Mutating a minibinder against a polymerase beta nucleotidyltransferase domain-containing protein from Bacteroidota

Target sequence: MQNEINNKIIDYLIQYNPTRIGLFGSYARNEDKPGSDIDILVDFSDKITLFDLGGIKYDLSEILKRPVDIVSERGLNTRLRDSILKDLKVIF

Starting binder sequence: NEEEELSFNFNIEKYKNEDEFVKEFIRIARKRLEKGDGLSREEIVKRIYFTISLFSKRIRRKLIREFEKLLQ

Predicted starting complex, target first:
């Protein structure tokens, strides 16, 4: 189940040339409840706009049939980035 | 255009205040609605709401308010 979801995330995001994809939050810890958000951190190698990120959030939510929170690694302030990276489950 | 959106992207601190940021967001959102790019109006609107959902509660509230005025 989780491997299938992870593969769908990777297969979709590949088109944006990511250098890292990771999971964090309750889903990454196997503590999520049905319908809870899947929290995804991505480091994009190519230029990506805020409107692209919104579209990615939309598309992944439709593909996974669950809410998705997506975060660009390069868009985070230093303190938040360090917190997320500490618990990150890297899948790509 | 994409270059214009890239200069806007993740640069909220570069704006004089939140209202100037919101104004520019709405200007770009309007251009996306006018352009279409093969998507229906409803699909573009949904994608813009998902973009708005990336922001903090306070900014998001301002963006929703102004975006809904645009949709009228």
């Amino acid at each position: 189940m989780q491997n299938e979801i992870n593969n769908k995330i990777i297969d979709y995001l590949i088109q944006y040339n990511p250098t890292r994809i990771g999971l964090f939050g309750s889903y990454a810890r196997n503590e999520d409840k049905p319908g809870s958000d899947i929290d995804i951190l991505v480091d994009f190698s190519d230029k990506i706009t805020l409107f692209d990120l919104g579209g990615i959030k939309y598309d992944l939510s439709e593909i996974l049939k669950r809410p998705v929170d997506i975060v660009s690694e390069r868009g985070l302030n230093t303190r938040l980035r360090d917190s997320i990276l500490k618990d990150l489950k890297v899948i790509f | 255009n994409e270059e214009e959106e890239l200069s806007f992207n993740f640069n909220i601190e570069k704006y004089k205040n939140e209202d100037e940021f919101v104004k520019e967001f709405i200007r770009i959102a309007r251009k996306r609605l006018e352009k279409g790019d093969g998507l229906s109006r409803e699909e573009i609107v949904k994608r813009i709401y998902f973009t708005i959902s990336l922001f903090s509660k306070r900014i998001r509230r301002k963006l929703i308010r102004e975006f809904e005025k645009l949709l009228q």

All structures and binding effects described here were predicted by computation, and none was measured.

1. The first variant made three mutations in the starting binder, Phe25Met/Phe50Tyr/Leu54Met. In that parent, Phe25 of the first helix lay against target Phe51. On the second helix, Phe50 covered target Gly54, Lys57 and Tyr58, and Leu54 met target Leu53. The combination was predicted to impair binding severely, and the complex could not be modelled reliably. Reshaping three hydrophobic contacts at once may have spoiled the fit, but no single mutation could be blamed.

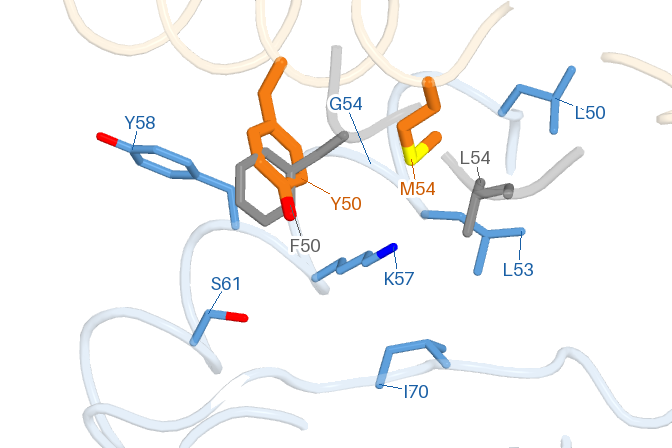
Phe50Tyr and Leu54Met near target Leu53, Gly54, Lys57 and Tyr58, with old side chains in gray, new ones in orange and target residues in blue. Only one of the repeated predictions is pictured each time, with dashes for its possible hydrogen bonds; the text follows the consensus of the predictions, so the two can differ.

2. Lys46Leu/Phe50Arg/Ser53Asp altered the second helix, where Lys46 rested on target Tyr58, Phe50 lay over target Gly54, Lys57 and Tyr58, and Ser53 hydrogen-bonded to target Lys57. Predicted binding was again greatly impaired, and no dependable arrangement of the two proteins emerged. An arginine close to the target's Lys57 might have caused charge repulsion, although the other mutations also disturbed existing contacts.

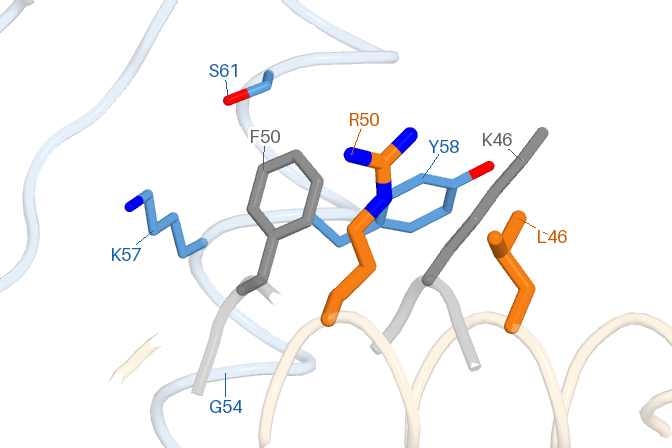
Phe50Arg and Lys46Leu beside target Gly54, Lys57 and Tyr58.

3. Arg32Met replaced a first-helix arginine that leaned on target Phe51. This mutation alone was predicted to impair binding, and it left the binder's placement uncertain. Methionine keeps a long, flexible side chain but lacks the charged guanidinium group, which can interact favorably with an aromatic ring. The result suggested that Arg32 offered more than a nonpolar surface.

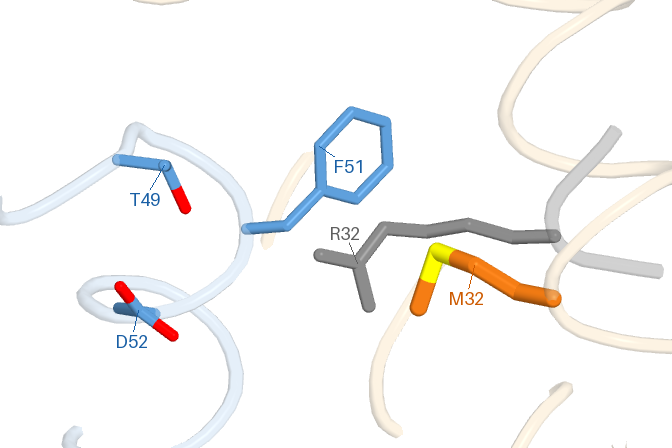
Arg32Met near target Thr49, Phe51 and Asp52.

4. Glu5Val/Arg32Gln changed the same arginine beside target Phe51, along with a residue in the binder's N-terminal loop that had no lasting contact with the target. The pair was predicted to impair binding, with no trustworthy model of the complex. Glutamine is polar but shorter than arginine and uncharged, so the outcome fit a preference for arginine here, though Val5 may have contributed.

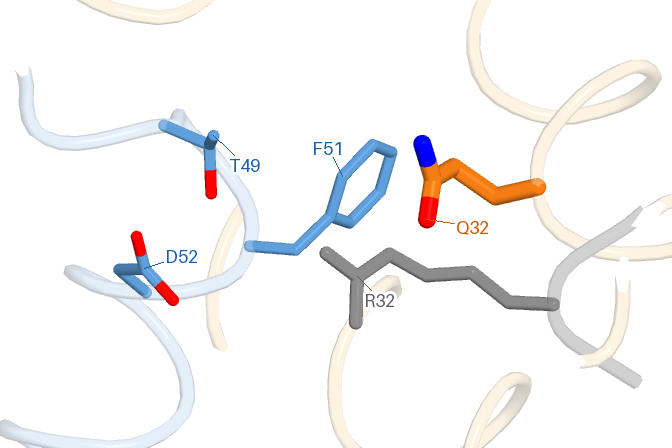
Arg32Gln with target Thr49, Phe51 and Asp52.

5. In Phe25Arg/Arg32Phe/Phe50Ser, the first two mutations replaced binder residues touching target Phe51, and the third replaced the ring over target Gly54, Lys57 and Tyr58. The prediction was a large impairment of binding, and the binder could not be placed with confidence. Putting a charge at hydrophobic position 25 and removing Arg32 were both plausible causes, so the variant revealed little about serine at position 50.

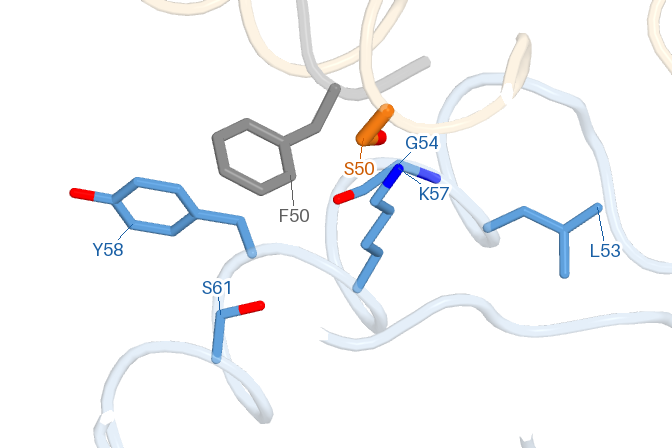
Phe50Ser facing target Gly54, Lys57 and Tyr58.

6. Phe10His changed a loop residue that sat against target Leu50 and Leu53. Binding was predicted to be impaired, and the modelled complex was too uncertain to interpret. Histidine is also a flat ring, but it is smaller and more polar, and probably made a poorer partner for these leucines. The starting design remained the parent.

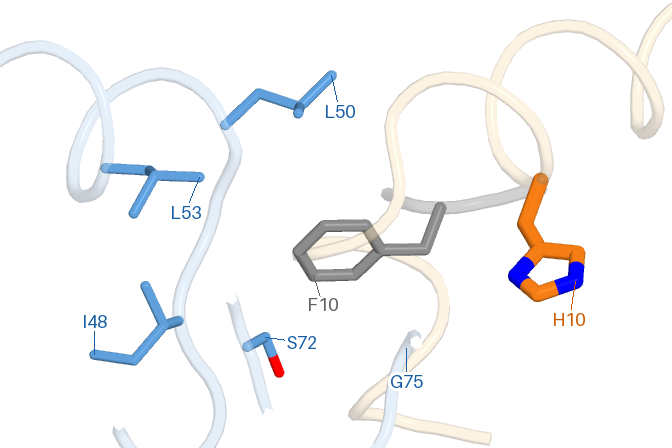
Phe10His near target Leu50, Leu53 and Ser72.

7. Phe50Ala cut the second-helix ring that covered target Gly54, Lys57 and Tyr58 down to a methyl group. It was predicted to improve binding, and this variant became the parent. Ala50 retained contact with Tyr58, while binder Leu54 now reached target Lys57. Alanine favors helices, and its small size may have let the binder's helix settle more comfortably against the target's. A large side chain can touch many residues without giving the best fit.

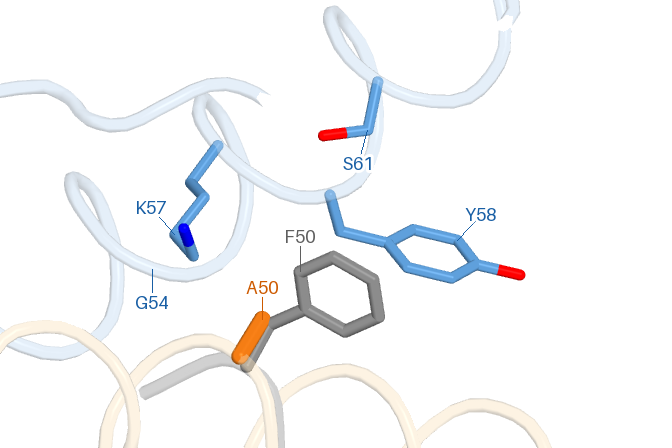
Phe50Ala opposite target Gly54, Lys57 and Tyr58.

8. Next came Asn9Val/Phe10Lys/Ala50Thr. In the new parent, loop residue Asn9 grazed target Leu50, Phe10 lay against target Ser72 and Gly75, and Ala50 met target Tyr58. Together the mutations were predicted to impair binding. Neither Val9 nor Lys10 held a consistent contact. Thr50 touched target Lys57 as well as Tyr58, but binder Leu54 lost Lys57, and binder Leu6 lost target Lys47. The branched threonine may have displaced Leu54, though the loosened loop could equally have explained the result.

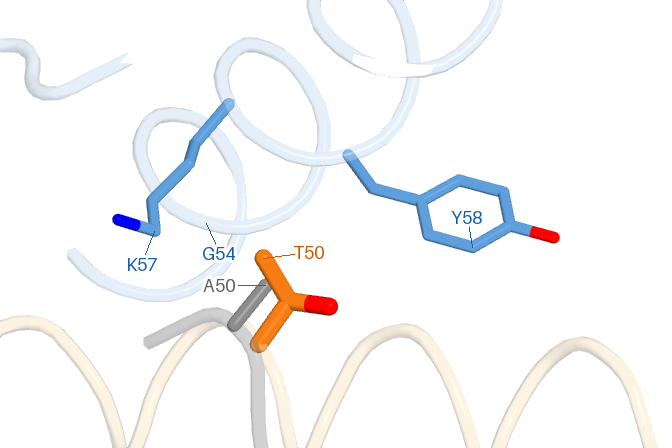
Ala50Thr beside target Gly54, Lys57 and Tyr58.

9. Phe10Ile/Arg32Tyr/Arg47Met involved three parts of the binder. Phe10 touched target Ser72 and Gly75, Arg32 touched target Phe51, and Arg47, on the second helix, lay along target Tyr58 while forming a salt bridge with target Asp59. This variant was predicted to impair binding strongly and gave no credible docked structure. Methionine cannot form that salt bridge, which offered one likely cause, but positions 10 and 32 had each proved sensitive already.

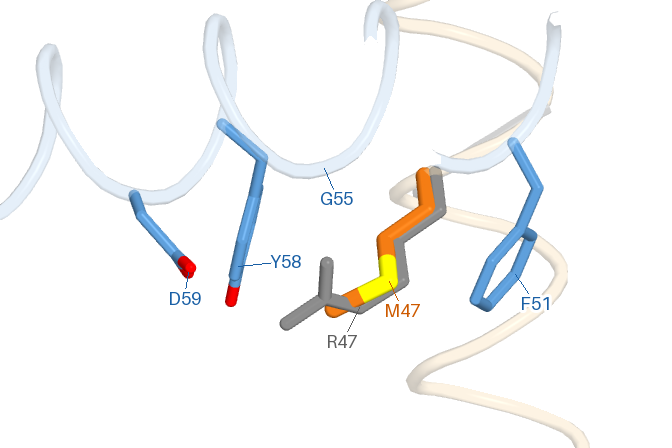
Arg47Met near target Gly55, Tyr58 and Asp59.

10. Glu5Asp/Phe8Trp/Arg47Ser replaced loop residues Glu5, which in this parent met target Thr49, and Phe8, which met target Leu50, plus the arginine engaging target Tyr58 and Asp59. A large impairment of binding was predicted, and the binder's position was unresolved. Tryptophan may have been too bulky for position 8, and serine is too short and uncharged to stand in for Arg47. These effects could not be separated.

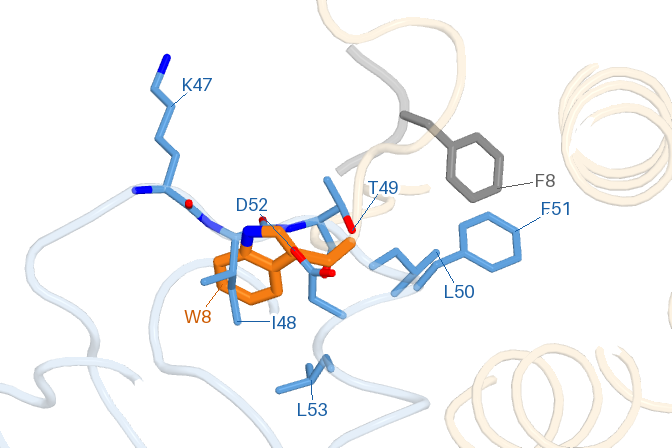
Phe8Trp near target Ile48, Thr49, Leu50 and Leu53, with the variant superimposed on the parent's pose.

11. Ala29Arg/Ser53Arg/Leu54Phe enlarged three helical side chains. Ala29 only brushed target Phe51, Ser53 by now only brushed target Lys57, and Leu54 sat against target Leu53 and Lys57. The set was predicted to impair binding markedly, leaving no reliable view of the interface. Crowding was a reasonable suspect, as was repulsion between the new Arg53 and target Lys57.

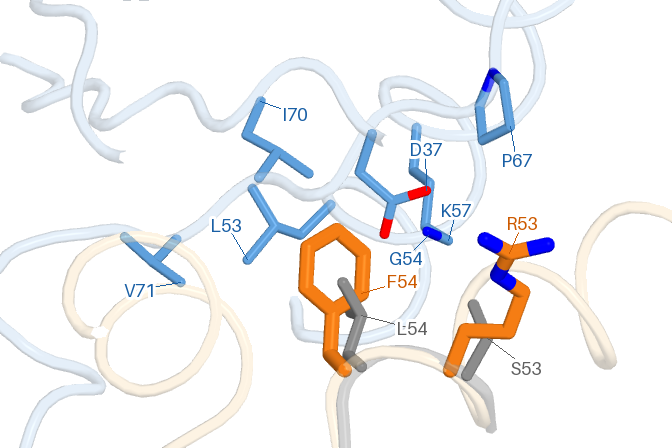
Leu54Phe and Ser53Arg near target Leu53, Gly54, Lys57 and Ile70, with the variant overlaid on the parent's pose.

12. Leu6Met/Phe55Met put methionine into two loops. Leu6 had been resting on target Lys47, and Phe55, just past the second helix, on target Leu50. Predicted binding improved, so both mutations were carried forward. Met6 lay against target Thr49, and Met55 kept the contact with Leu50. Binder Leu54 also reached Leu50, while binder Ile48 lost target Phe51. Flexible methionines may have adapted better to this surface, but the exchange of contacts did not clearly explain the gain or show which mutation supplied it.

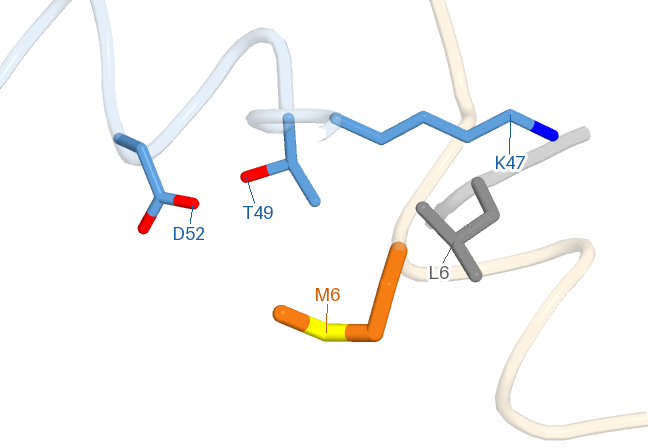
Leu6Met near target Lys47, Thr49 and Asp52.

13. Phe8Val/Asn9Asp/Asn11Gly remodelled the N-terminal loop, where Phe8 touched target Leu50 and neither asparagine had a persistent contact. The variant was predicted to improve binding and became the parent. Val8 formed a backbone-to-backbone hydrogen bond with target Ile48 and nestled among target Ile48, Thr49, Leu50, Leu53 and Ser72. Asp9 skimmed target Ser72, Arg74 and Gly75, Gly11 stayed clear of the target, and binder Phe10 and Leu54 both lost Leu50. Valine is compact and favors an extended backbone, so it may have let the loop lie closer. Aspartate's charge near Arg74 or glycine's flexibility could also have helped.

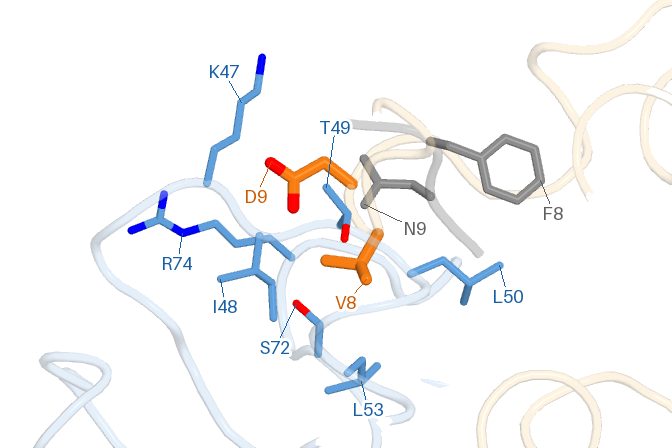
Phe8Val and Asn9Asp near target Ile48, Leu50, Leu53, Ser72 and Arg74, with the old binder superimposed on the new pose.

14. Asn17Ser changed a loop residue that made no regular contact with the target. It was predicted to leave binding essentially unchanged, and the parent was kept. Ser17 did not engage the target either, so exchanging one small polar side chain for another probably mattered little here.

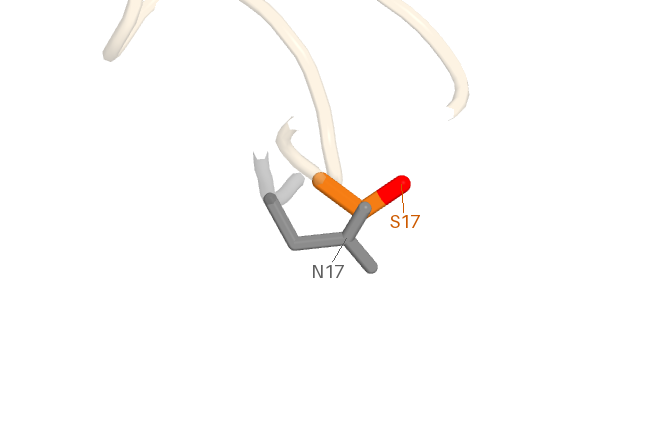
Asn17Ser, with no target residue near enough to be drawn.

15. Phe10Trp/Arg47Ser paired a loop position that no longer held the target consistently with the arginine that lay on target Tyr58 and bridged to target Asp59. The prediction was impaired binding. Trp10 made only a glancing contact with target Lys47, and Ser47 merely brushed target Gly54 and Gly55. Losing both the salt bridge and the packing against Tyr58 was the likeliest cause, although the tryptophan's effect was not isolated.

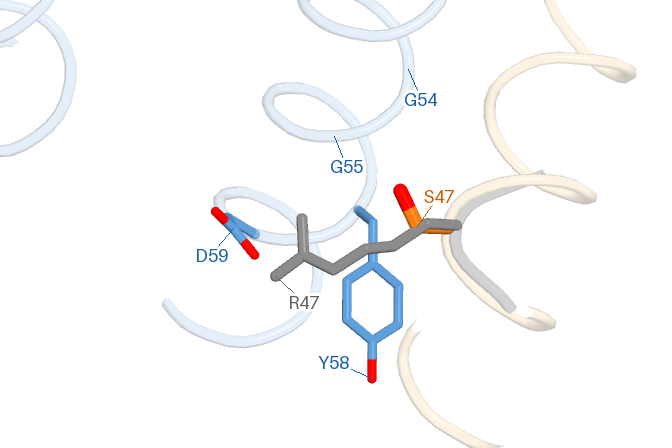
Arg47Ser facing target Gly54, Gly55, Tyr58 and Asp59.

16. Asp9Ser/Arg32Leu/Glu43Ala removed three charges from the binder. Asp9 lightly touched target Ser72, Arg74 and Gly75, Arg32 leaned on target Phe51, and Glu43 of the second helix grazed target Tyr58. These mutations were predicted to impair binding. Leu32 still met Phe51, but Ser9 and Ala43 had no stable contacts. Binder Phe10 moved onto target Leu50, Leu53 and Ser72, while the backbone hydrogen bonds from binder Met6 to target Leu50 and from binder Val8 to target Ile48 disappeared, as did Val8's packing against Ile48. The loop had apparently shifted, and its new contacts probably did not repay the lost bonds. Replacing Arg32 may have added to the cost.

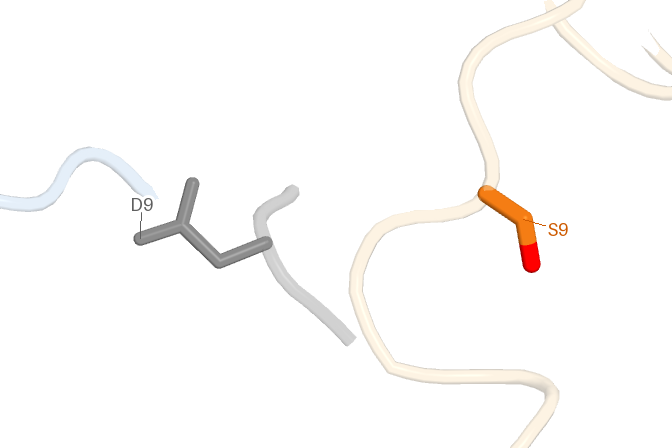
The site of Asp9Ser, with the old binder overlaid on the new pose and no target residue close enough to be drawn.

The best design overall was variant 13, which carried Leu6Met/Phe8Val/Asn9Asp/Asn11Gly/Phe50Ala/Phe55Met. It was predicted to bind far better than the starting design, and its interface was modelled with confidence.

Final binder sequence: NEEEEMSVDFGIEKYKNEDEFVKEFIRIARKRLEKGDGLSREEIVKRIYATISLMSKRIRRKLIREFEKLLQ

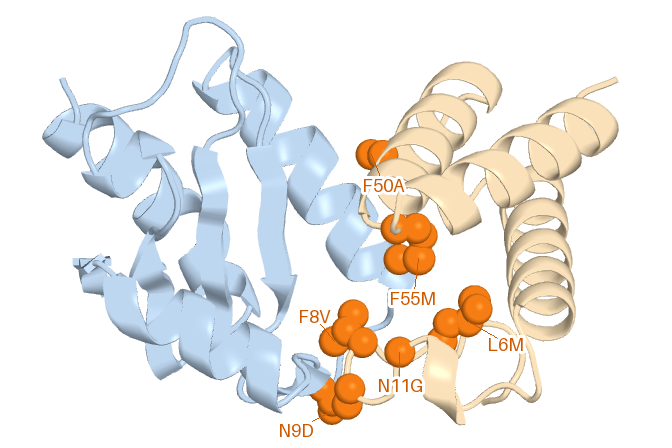
The final complex, with the target in pale blue, the binder in pale orange and the side chains that differ from the start as orange spheres.

The predictions favored a binder that covered the target's hydrophobic Leu50, Phe51 and Leu53 with largely nonpolar side chains. Binder Phe21, Phe25, Thr51 and Met55 gathered around Leu50, binder Phe25, Ile28, Arg32 and Thr51 around Phe51, and binder Leu54 met Leu53 and Lys57. Arginine was preferred at position 32, where every variant that replaced it fared worse. Beside this patch, the favored loop had a compact valine at position 8 and backbone hydrogen bonds from Met6 and Val8 to target Leu50 and Ile48, in the company of Asp9 and Gly11.

Along the target helix bearing Tyr58, the predictions favored long, basic side chains at binder positions 46 and 47, with Arg47 also pairing with target Asp59, and a small alanine at position 50. They argued against replacing Arg32 or Arg47 and against histidine or lysine at position 10. More tentatively, since the evidence came from combined mutations, they also disfavored a charge at position 25, bulky rings at positions 8 and 54, and added positive charge facing target Lys57.